# A nanobody against 7,8-dihydroneopterin aldolase

Target, 7,8-dihydroneopterin aldolase: MNFNLATIKIKNLRLRTYIGINEDEIKNKQDVVVNVKIDYDAEKATNTDDMSDALNYKTITKAIIKLVEDNRFSLLEKLTADVLSIAAEHSSVRYAEVEVDKPHALRFSDSVSLTLSCNKTG

Starting nanobody, numbered sequentially along the chain: QVQLVESGGGLVQAGGSLRLSCAASGIDFRLSTLAWYRQDPGKQRALVARIYESGAATYDDSVKGRFTISRDNAKNTVHLQMNSLKPEDTAVYYCNAFVLGEINSYWGQGTQVTVSS

A model of the two together, with the target as the first chain:
């Protein structure tokens, strides 16, 4: 059997945090929406049916929540990069992509978002 | 060659404090996520605290408020300040570094922390 990488997505994870450098942003929490895509090597978990071989999306989600809710951020770039580090950390991950939205950042648009991604090489 | 070297472990009485240090070489420290893990005999390593490139930090619930992780990018060191130590904090503590874009992370040799009653 031969197959491509498996993909897990964490969709529209809505959290609240401090993000920005303006006085209002420093004093008040804002909604942020996090989307994560992870392509990973599932061959071992597929063959063994062993939890230790599988990518644990619950652990990843919990780590993202802790990071975002327990800290303060100035730049969307820094917040997004930290989330990407969580998404990419497990050794089975080959590609990760994270998008973070600020839905209330602009008057005439639905949101502003930043997407960062990485390929993992050994 | 990547090298992570822990120090600062030892024997301390309950209620006391220790400061663990980890010196890193051979990696791009500024782009690394740094962490402290603990290992009890016969168990898997468990995350204690993590600090990201931005300086944001996260903690296991059992140590929140008692332990503080910090990083010094100028000296390529990560520290764990351990206050109000309890006997259940007794373990081997390992420094871990993850560099974004690499498949595997790096580990130190570990330092023993023993908290007596």
């Amino acid at each position: 059997m031969n197959f491509n990488l498996a993909t897990i997505k964490i969709k529209n994870l809505r959290l609240r945090t401090y993000i920005g450098i303006n006085e209002d942003e420093i004093k008040n929490k804002q909604d942020v929406v996090v989307n994560v895509k992870i392509d990973y090597d599932a061959e071992k978990a597929t063959n063994t049916d062993d939890m230790s071989d599988a990518l644990n999306y619950k652990t990843i989600t919990k780590a993202i929540i802790k990071l975002v809710e327990d800290n303060r951020f100035s730049l969307l770039e820094k917040l997004t990069a930290d989330v990407l580090s969580i998404a990419a950390e497990h050794s089975s991950v080959r590609y990760a992509e994270v998008e973070v939205d600020k839905p209330h950042a602009l008057r005439f648009s639905d949101s502003v978002s930043l997407t960062l991604s990485c390929n993992k090489t050994g | 060659q990547v090298q992570l070297v822990e120090s600062g472990g030892g024997l301390v009485q309950a209620g006391g404090s220790l400061r663990l240090s980890c010196a890193a070489s051979g990696i791009d420290f500024r782009l690394s996520t740094l962490a402290w893990y603990r290992q009890d005999p016969g168990k898997q390593r468990a995350l204690v605290a993590r600090i990201y490139e931005s300086g944001a930090a996260t903690y296991d619930d059992s140590v929140k408020g008692r332990f503080t992780i910090s990083r010094d990018n100028a000296k390529n060191t990560v520290h764990l300040q351990m206050n109000s130590l309890k006997p259940e904090d007794t373990a081997v503590y390992y420094c871990n570094a993850f560099v974004l874009g690499e498949i595997n992370s790096y580990w130190g040799q570990g330092t023993q922390v023993t908290v007596s009653s």

All structures and binding effects here are predictions from computer-modelled interfaces, not measurements.

## CDR2 and the target's helices

Round 1. Is R50K+N96V harmful or helpful to the starting design, our first template?

Prediction: Very harmful, apparently. In the template, R50 of CDR2 forms a salt bridge with target E89, which N96 of CDR3 only grazes. The variant cannot be placed reliably on the target. Lysine keeps the charge but is shorter than arginine and may bridge less well, while valine removes a polar group near the same acid. Either mutation could be responsible.

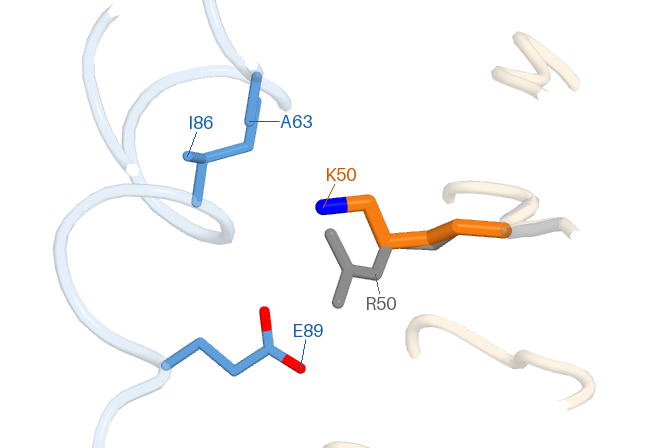
R50K laid onto the template's pose near target A63, I86 and E89, with the old side chain gray, the new one orange and target residues blue. Dashes in these pictures mark polar contacts in a single prediction; the text follows the consensus of the predictions, so the two can differ.

Round 2. Is the Y52D variant going to bind the target worse?

Prediction: Yes, much worse. The binder's Y52, in CDR2, lies against target L67, D82, S85 and I86, a partly hydrophobic helical surface. With aspartate, no convincing complex emerges. It probably covers too little of that surface and brings a negative charge close to target D82.

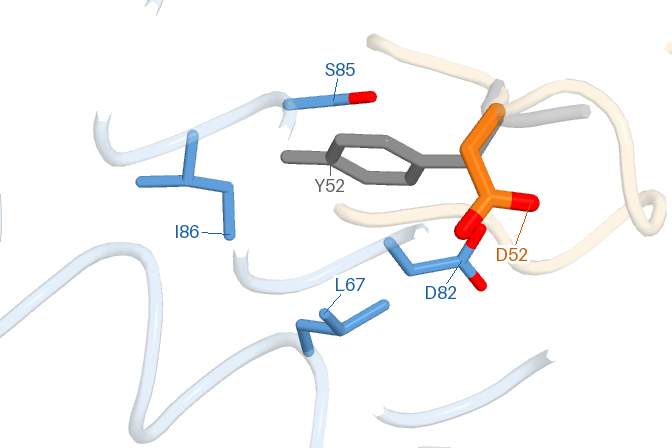
Y52D laid onto the template's pose beside target L67, D82, S85 and I86.

Round 3. Can the Y52H variant out-bind the template?

Prediction: No, it falls far short, and its binding position is uncertain. Histidine keeps a flat ring, but a smaller and more polar one, likely a poor partner for target L67 and I86. Negative charge thus seems not to be the only problem at this position.

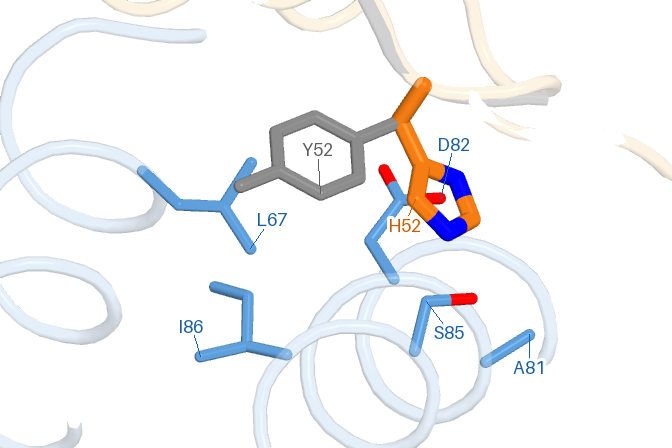
Y52H laid onto the template's pose among target L67, D82, S85 and I86.

## CDR3 and the target's C-terminal end

Round 4. Would E102T hurt how this binder sticks to the target?

Prediction: No, it should help, actually. In CDR3, E102 only brushes target K120 and T121, whereas T102 makes a backbone hydrogen bond to K120. The glutamate forms no salt bridge with that lysine, so little is given up, and the compact threonine may help the loop settle against the target's tail. E102T joins the template.

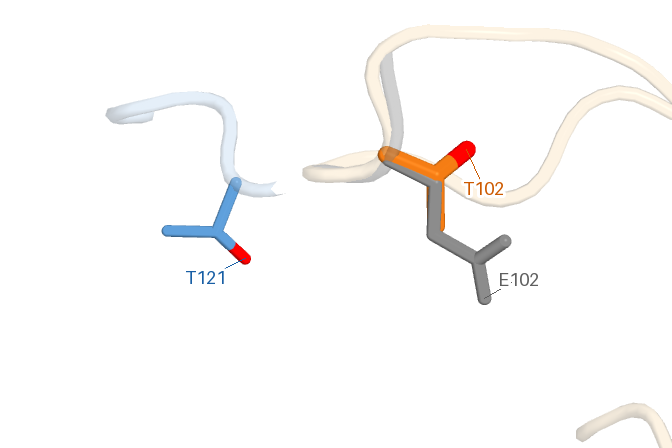
E102T beside target T121.

Round 5. Predict the outcome of F98Y+I103T on complex formation with the target.

Prediction: Complex formation is strongly disfavoured. In the template's CDR3, F98 rests on target S85, A88, E89 and K120. Y98 hydrogen-bonds to the backbone of A88 but keeps only the packing on E89. The binder's I103 lies against target S91, K120, T121 and G122, with backbone hydrogen bonds to K120 and T121, while T103 hardly reaches these residues. The new hydrogen bond seems poor compensation for so much lost contact, though the two mutations cannot be judged separately.

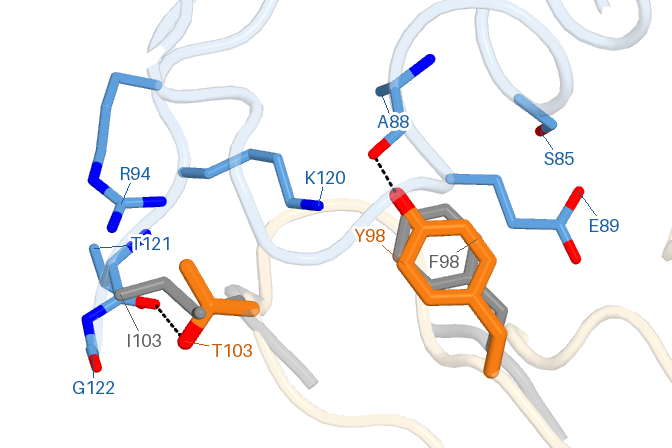
F98Y+I103T with target S85, A88, E89, K120, T121 and G122.

## CDR2 around target D82

Round 6. Is Y52F+A56V harmful or helpful?

Prediction: Very harmful, apparently. F52 keeps the tyrosine's contacts with target L67, D82 and I86 and adds S85. The binder's A56 nestles against target N71 and F73, but V56 touches only N71.

Nearby, the hydrogen bonds from binder S54 to target D82 and from the A57 backbone to target N71 disappear, as does the packing of T58 on target K66. Binder Q44 gains a contact with target S52. The pattern suggests that CDR2 has shifted, perhaps to accommodate the branched valine.

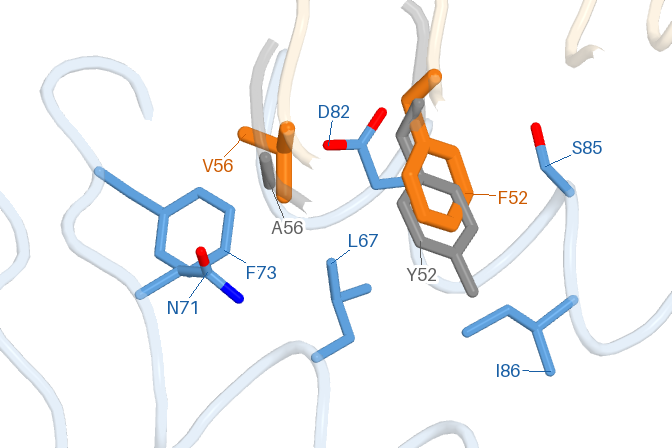
Y52F+A56V with target L67, N71, F73, D82, S85 and I86.

Round 7. Is the S54R variant going to bind the target worse?

Prediction: Yes, far worse. The binder's S54 sits against target K78 and hydrogen-bonds to D82. Arginine could in principle pair with D82, yet the variant finds no dependable binding position. Its long, positive side chain may not fit so close to K78.

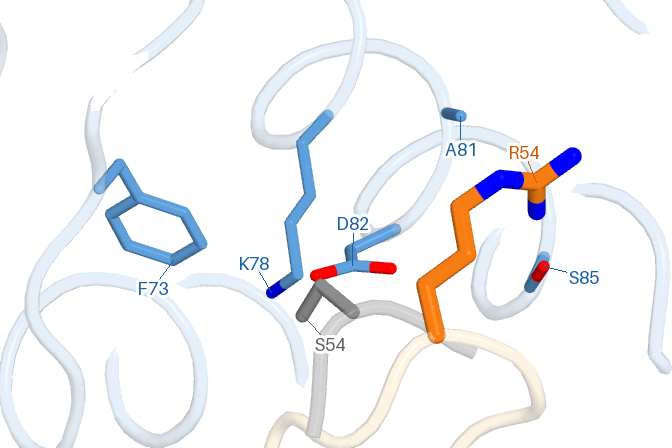
S54R near target F73, K78, A81, D82 and S85.

Round 8. Can the S54E variant out-bind the template?

Prediction: No, it falls far short, again without a trustworthy placement. Glutamate might suit target K78, but it replaces a hydrogen-bond donor to D82 with a like charge. Since both charges fare badly, serine's small size and hydroxyl are probably what this spot needs.

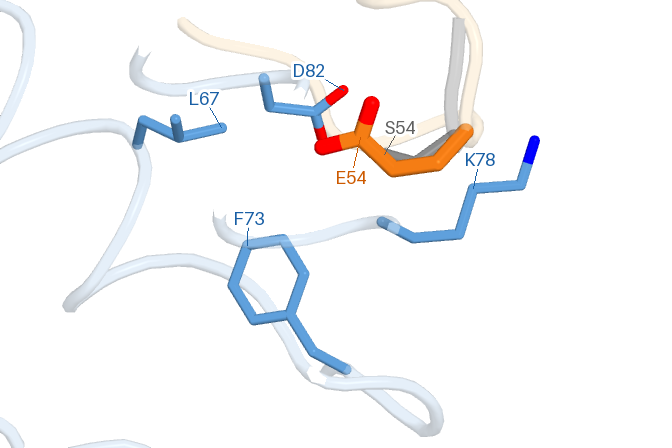
S54E laid onto the template's pose near target F73, K78 and D82.

Round 9. Would Y52F alone hurt how this binder sticks to the target?

Prediction: No, it should help. As in round 6, the ring stays on target L67, D82 and I86 and picks up S85. The tyrosine hydroxyl makes no evident hydrogen bond to the target, so a plain hydrophobic ring can plausibly do its job. This result also points to A56V as the damaging mutation in round 6. Y52F is carried forward.

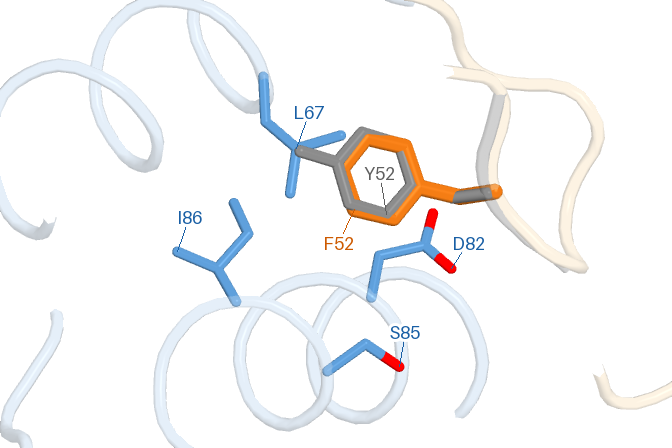
Y52F against target L67, D82, S85 and I86.

## CDR2 and CDR3 across the helices and strands

Round 10. Predict the outcome of E53I+I103M on complex formation with the target.

Prediction: Complex formation is favoured. In CDR2, E53 gives up its salt bridge with target K78, while I53 and its neighbour S54 gain backbone hydrogen bonds to target D82. In CDR3, M103 keeps the backbone hydrogen bond to target K120 but trades the packing on S91, T121 and G122 for A88, V93, R94, C118 and N119. Flexible methionine appears to reach in between helix and strands.

Binder L100 moves from target C118 toward S85, F52 loses its S85 contact, and T102 loses its bond to K120. Neither mutation can be credited alone, and both enter the template.

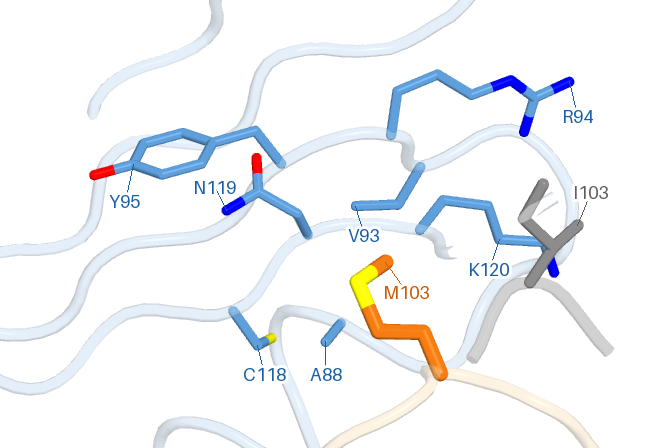
I103M, with the previous binder laid onto the new pose, among target A88, V93, R94, C118, N119 and K120.

Round 11. Is L100W harmful or helpful?

Prediction: Very harmful, apparently. In CDR3, L100 lies on target A81, L84 and S85. Tryptophan keeps A81 and L84 and exchanges S85 for C118. Elsewhere, binder I53 loses its backbone bond to target D82, and M103 its contact with target R94. The bulky ring may prop the binder away from its preferred seat, disturbing both loops.

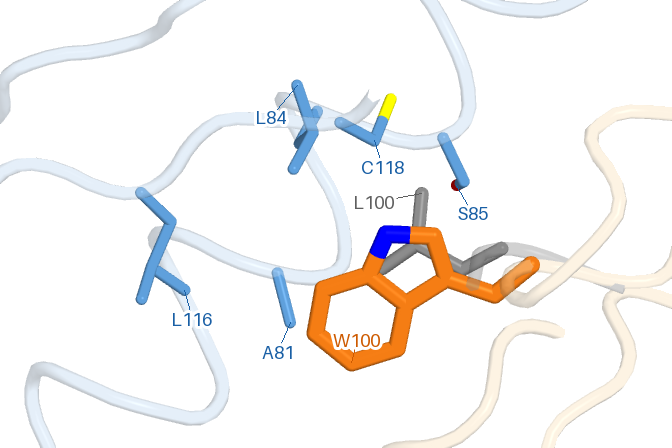
L100W beside target A81, L84, S85 and C118.

Round 12. Is the T58M variant going to bind the target worse?

Prediction: No, about equally. T58 in CDR2 touches target K66 and L67, and methionine extends this to A63, while binder S54 gains contact with target F73. However, the framework salt bridges from D61 to target K66 and from K64 to target D70 are lost, and binder K64 ends up near the like charge of K66. Gains and losses may cancel. The template keeps T58.

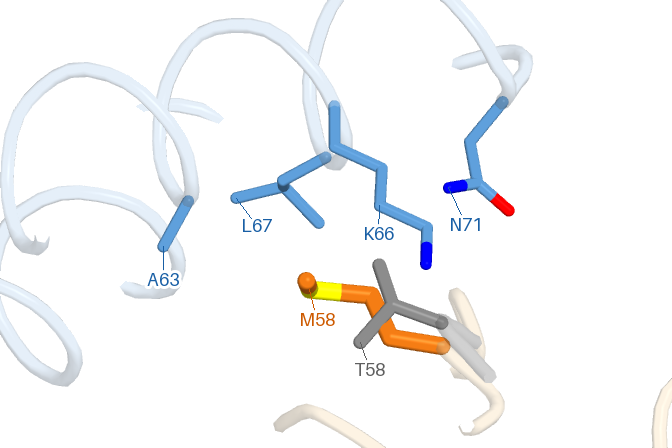
T58M near target A63, K66 and L67.

Round 13. Can the S54N+L100Y variant out-bind the template?

Prediction: No, it falls far short, with no credible complex. The mutations replace the serine that hydrogen-bonds to target D82 and the leucine that covers target A81, L84 and S85. Both new side chains are larger, so crowding would fit rounds 7, 8 and 11, but the blame cannot be divided here.

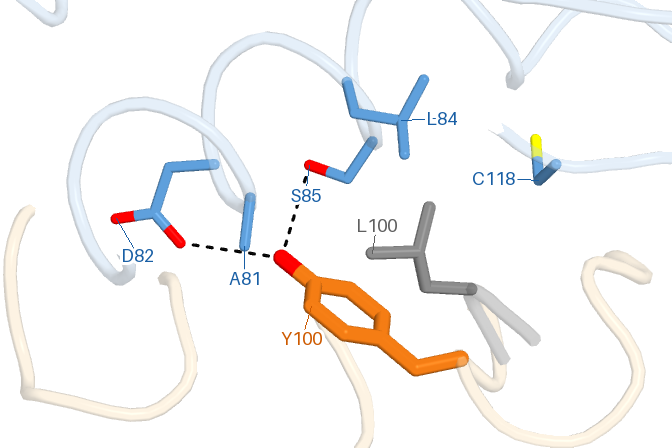
L100Y near target A81, D82, L84, S85 and C118.

Round 14. Would the reversion F52Y hurt how this binder sticks to the target?

Prediction: No, likely no real effect. Either ring rests on target L67, D82 and I86. The advantage of phenylalanine in round 9 does not reappear in this template, which suggests that the six-membered ring matters more than the presence or absence of a hydroxyl. F52 stays.

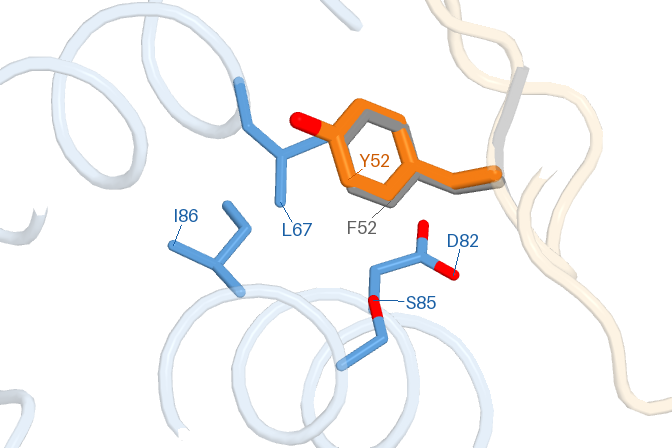
F52Y against target L67, D82, S85 and I86.

Round 15. Predict the outcome of G101Y on complex formation with the target.

Prediction: Complex formation is essentially unaffected. Glycine and tyrosine at this CDR3 position both merely skim target N119 and T121. There seems to be room for a ring, but it finds little to hold on to. The template keeps G101.

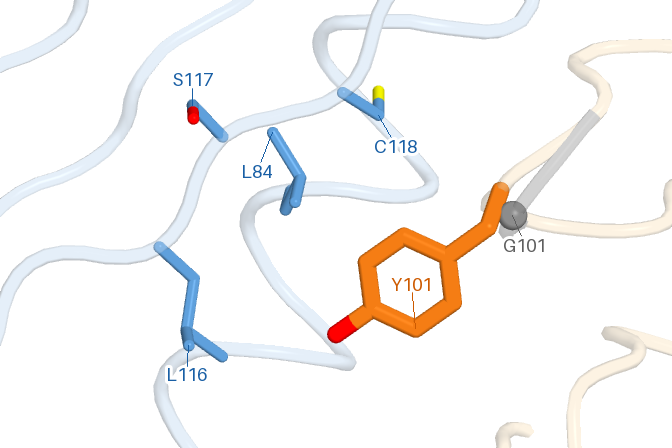
G101Y with target L84, L116, S117 and C118.

Round 16. Is A57N+Y59E harmful or helpful?

Prediction: Neither, apparently. These CDR2 positions hydrogen-bond through their backbones, 57 to target N71 and 59 to target K66, and both bonds survive. Backbone groups remain when side chains change, which probably explains the tolerance. The new glutamate gains no salt bridge with K66. The template is unchanged.

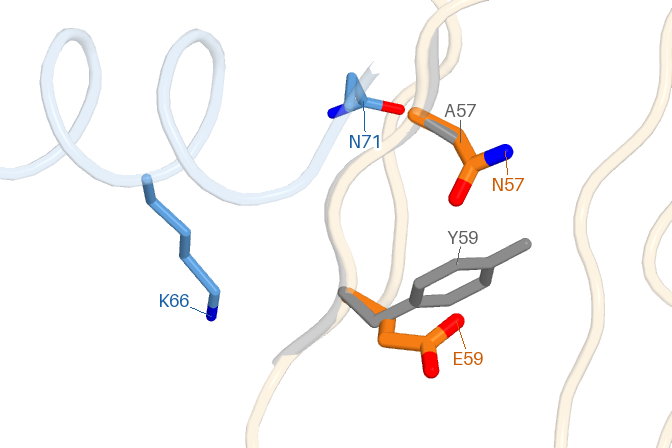
A57N+Y59E beside target K66 and N71.

Round 17. Is the F52L+F98R variant going to bind the target worse?

Prediction: Yes, far worse, and its placement is unreliable. The binder loses the ring on target L67, D82 and I86 as well as the ring on target S85, A88 and E89. Leucine is hydrophobic but lacks a flat face, and arginine, despite the nearby E89, may be a poor cover for A88. Either change could account for the result.

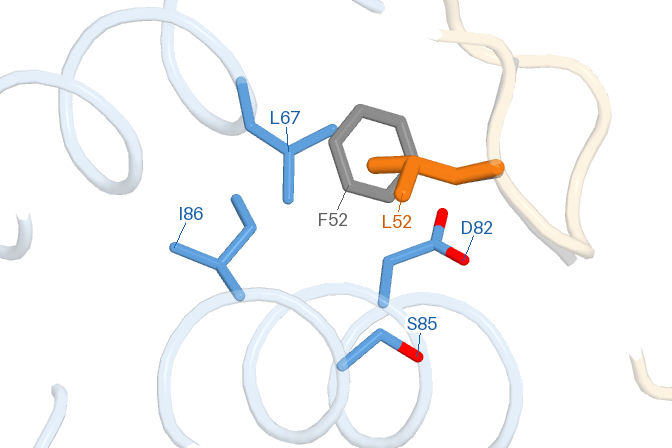
F52L among target L67, D82, S85 and I86.

## The whole interface

The best design is the template established in round 10. It carries Y52F+E53I+E102T+I103M, has a confidently modelled interface and is predicted to bind far better than the start.

Its sequence: QVQLVESGGGLVQAGGSLRLSCAASGIDFRLSTLAWYRQDPGKQRALVARIFISGAATYDDSVKGRFTISRDNAKNTVHLQMNSLKPEDTAVYYCNAFVLGTMNSYWGQGTQVTVSS

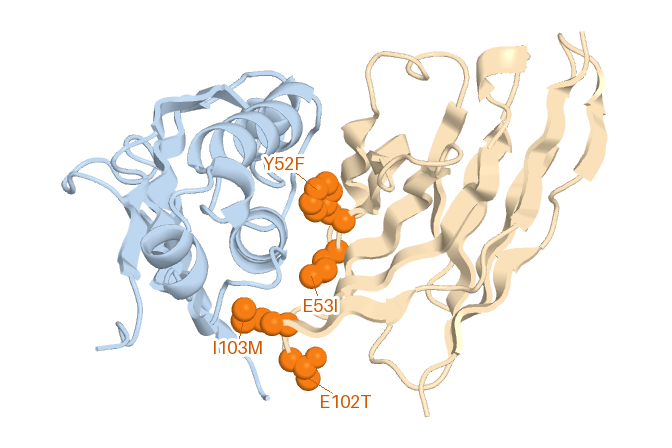
The final complex, with the target pale blue, the binder pale orange and the side chains that differ from the start as orange spheres.

On the target's helices, the predictions favour phenylalanine or tyrosine at binder position 52, covering L67, D82 and I86. They also favour small neighbours: S54, which hydrogen-bonds to target D82, and A56, which fits against target N71 and F73. Polar contacts complete this side, with binder T33 bonding to target S85 and binder R50, D61 and K64 pairing with target E89, K66 and D70, respectively.

In CDR3, the predictions favour well-fitted hydrophobic side chains: F98 over target A88 and E89, L100 on target A81, L84 and S85, and M103 reaching toward target V93 and C118. The gain with M103 comes together with I53, and a compact threonine is preferred to glutamate at 102. Binder positions 57, 58, 59 and 101 accept the changes tried without a clear benefit.

The predictions argue against smaller polar residues at 52, long charged ones at 54, valine at 56 and tryptophan at 100. Changes at 50, 96 and 98, and threonine at 103, also call for caution, although they fare badly only in paired mutations that leave the cause open.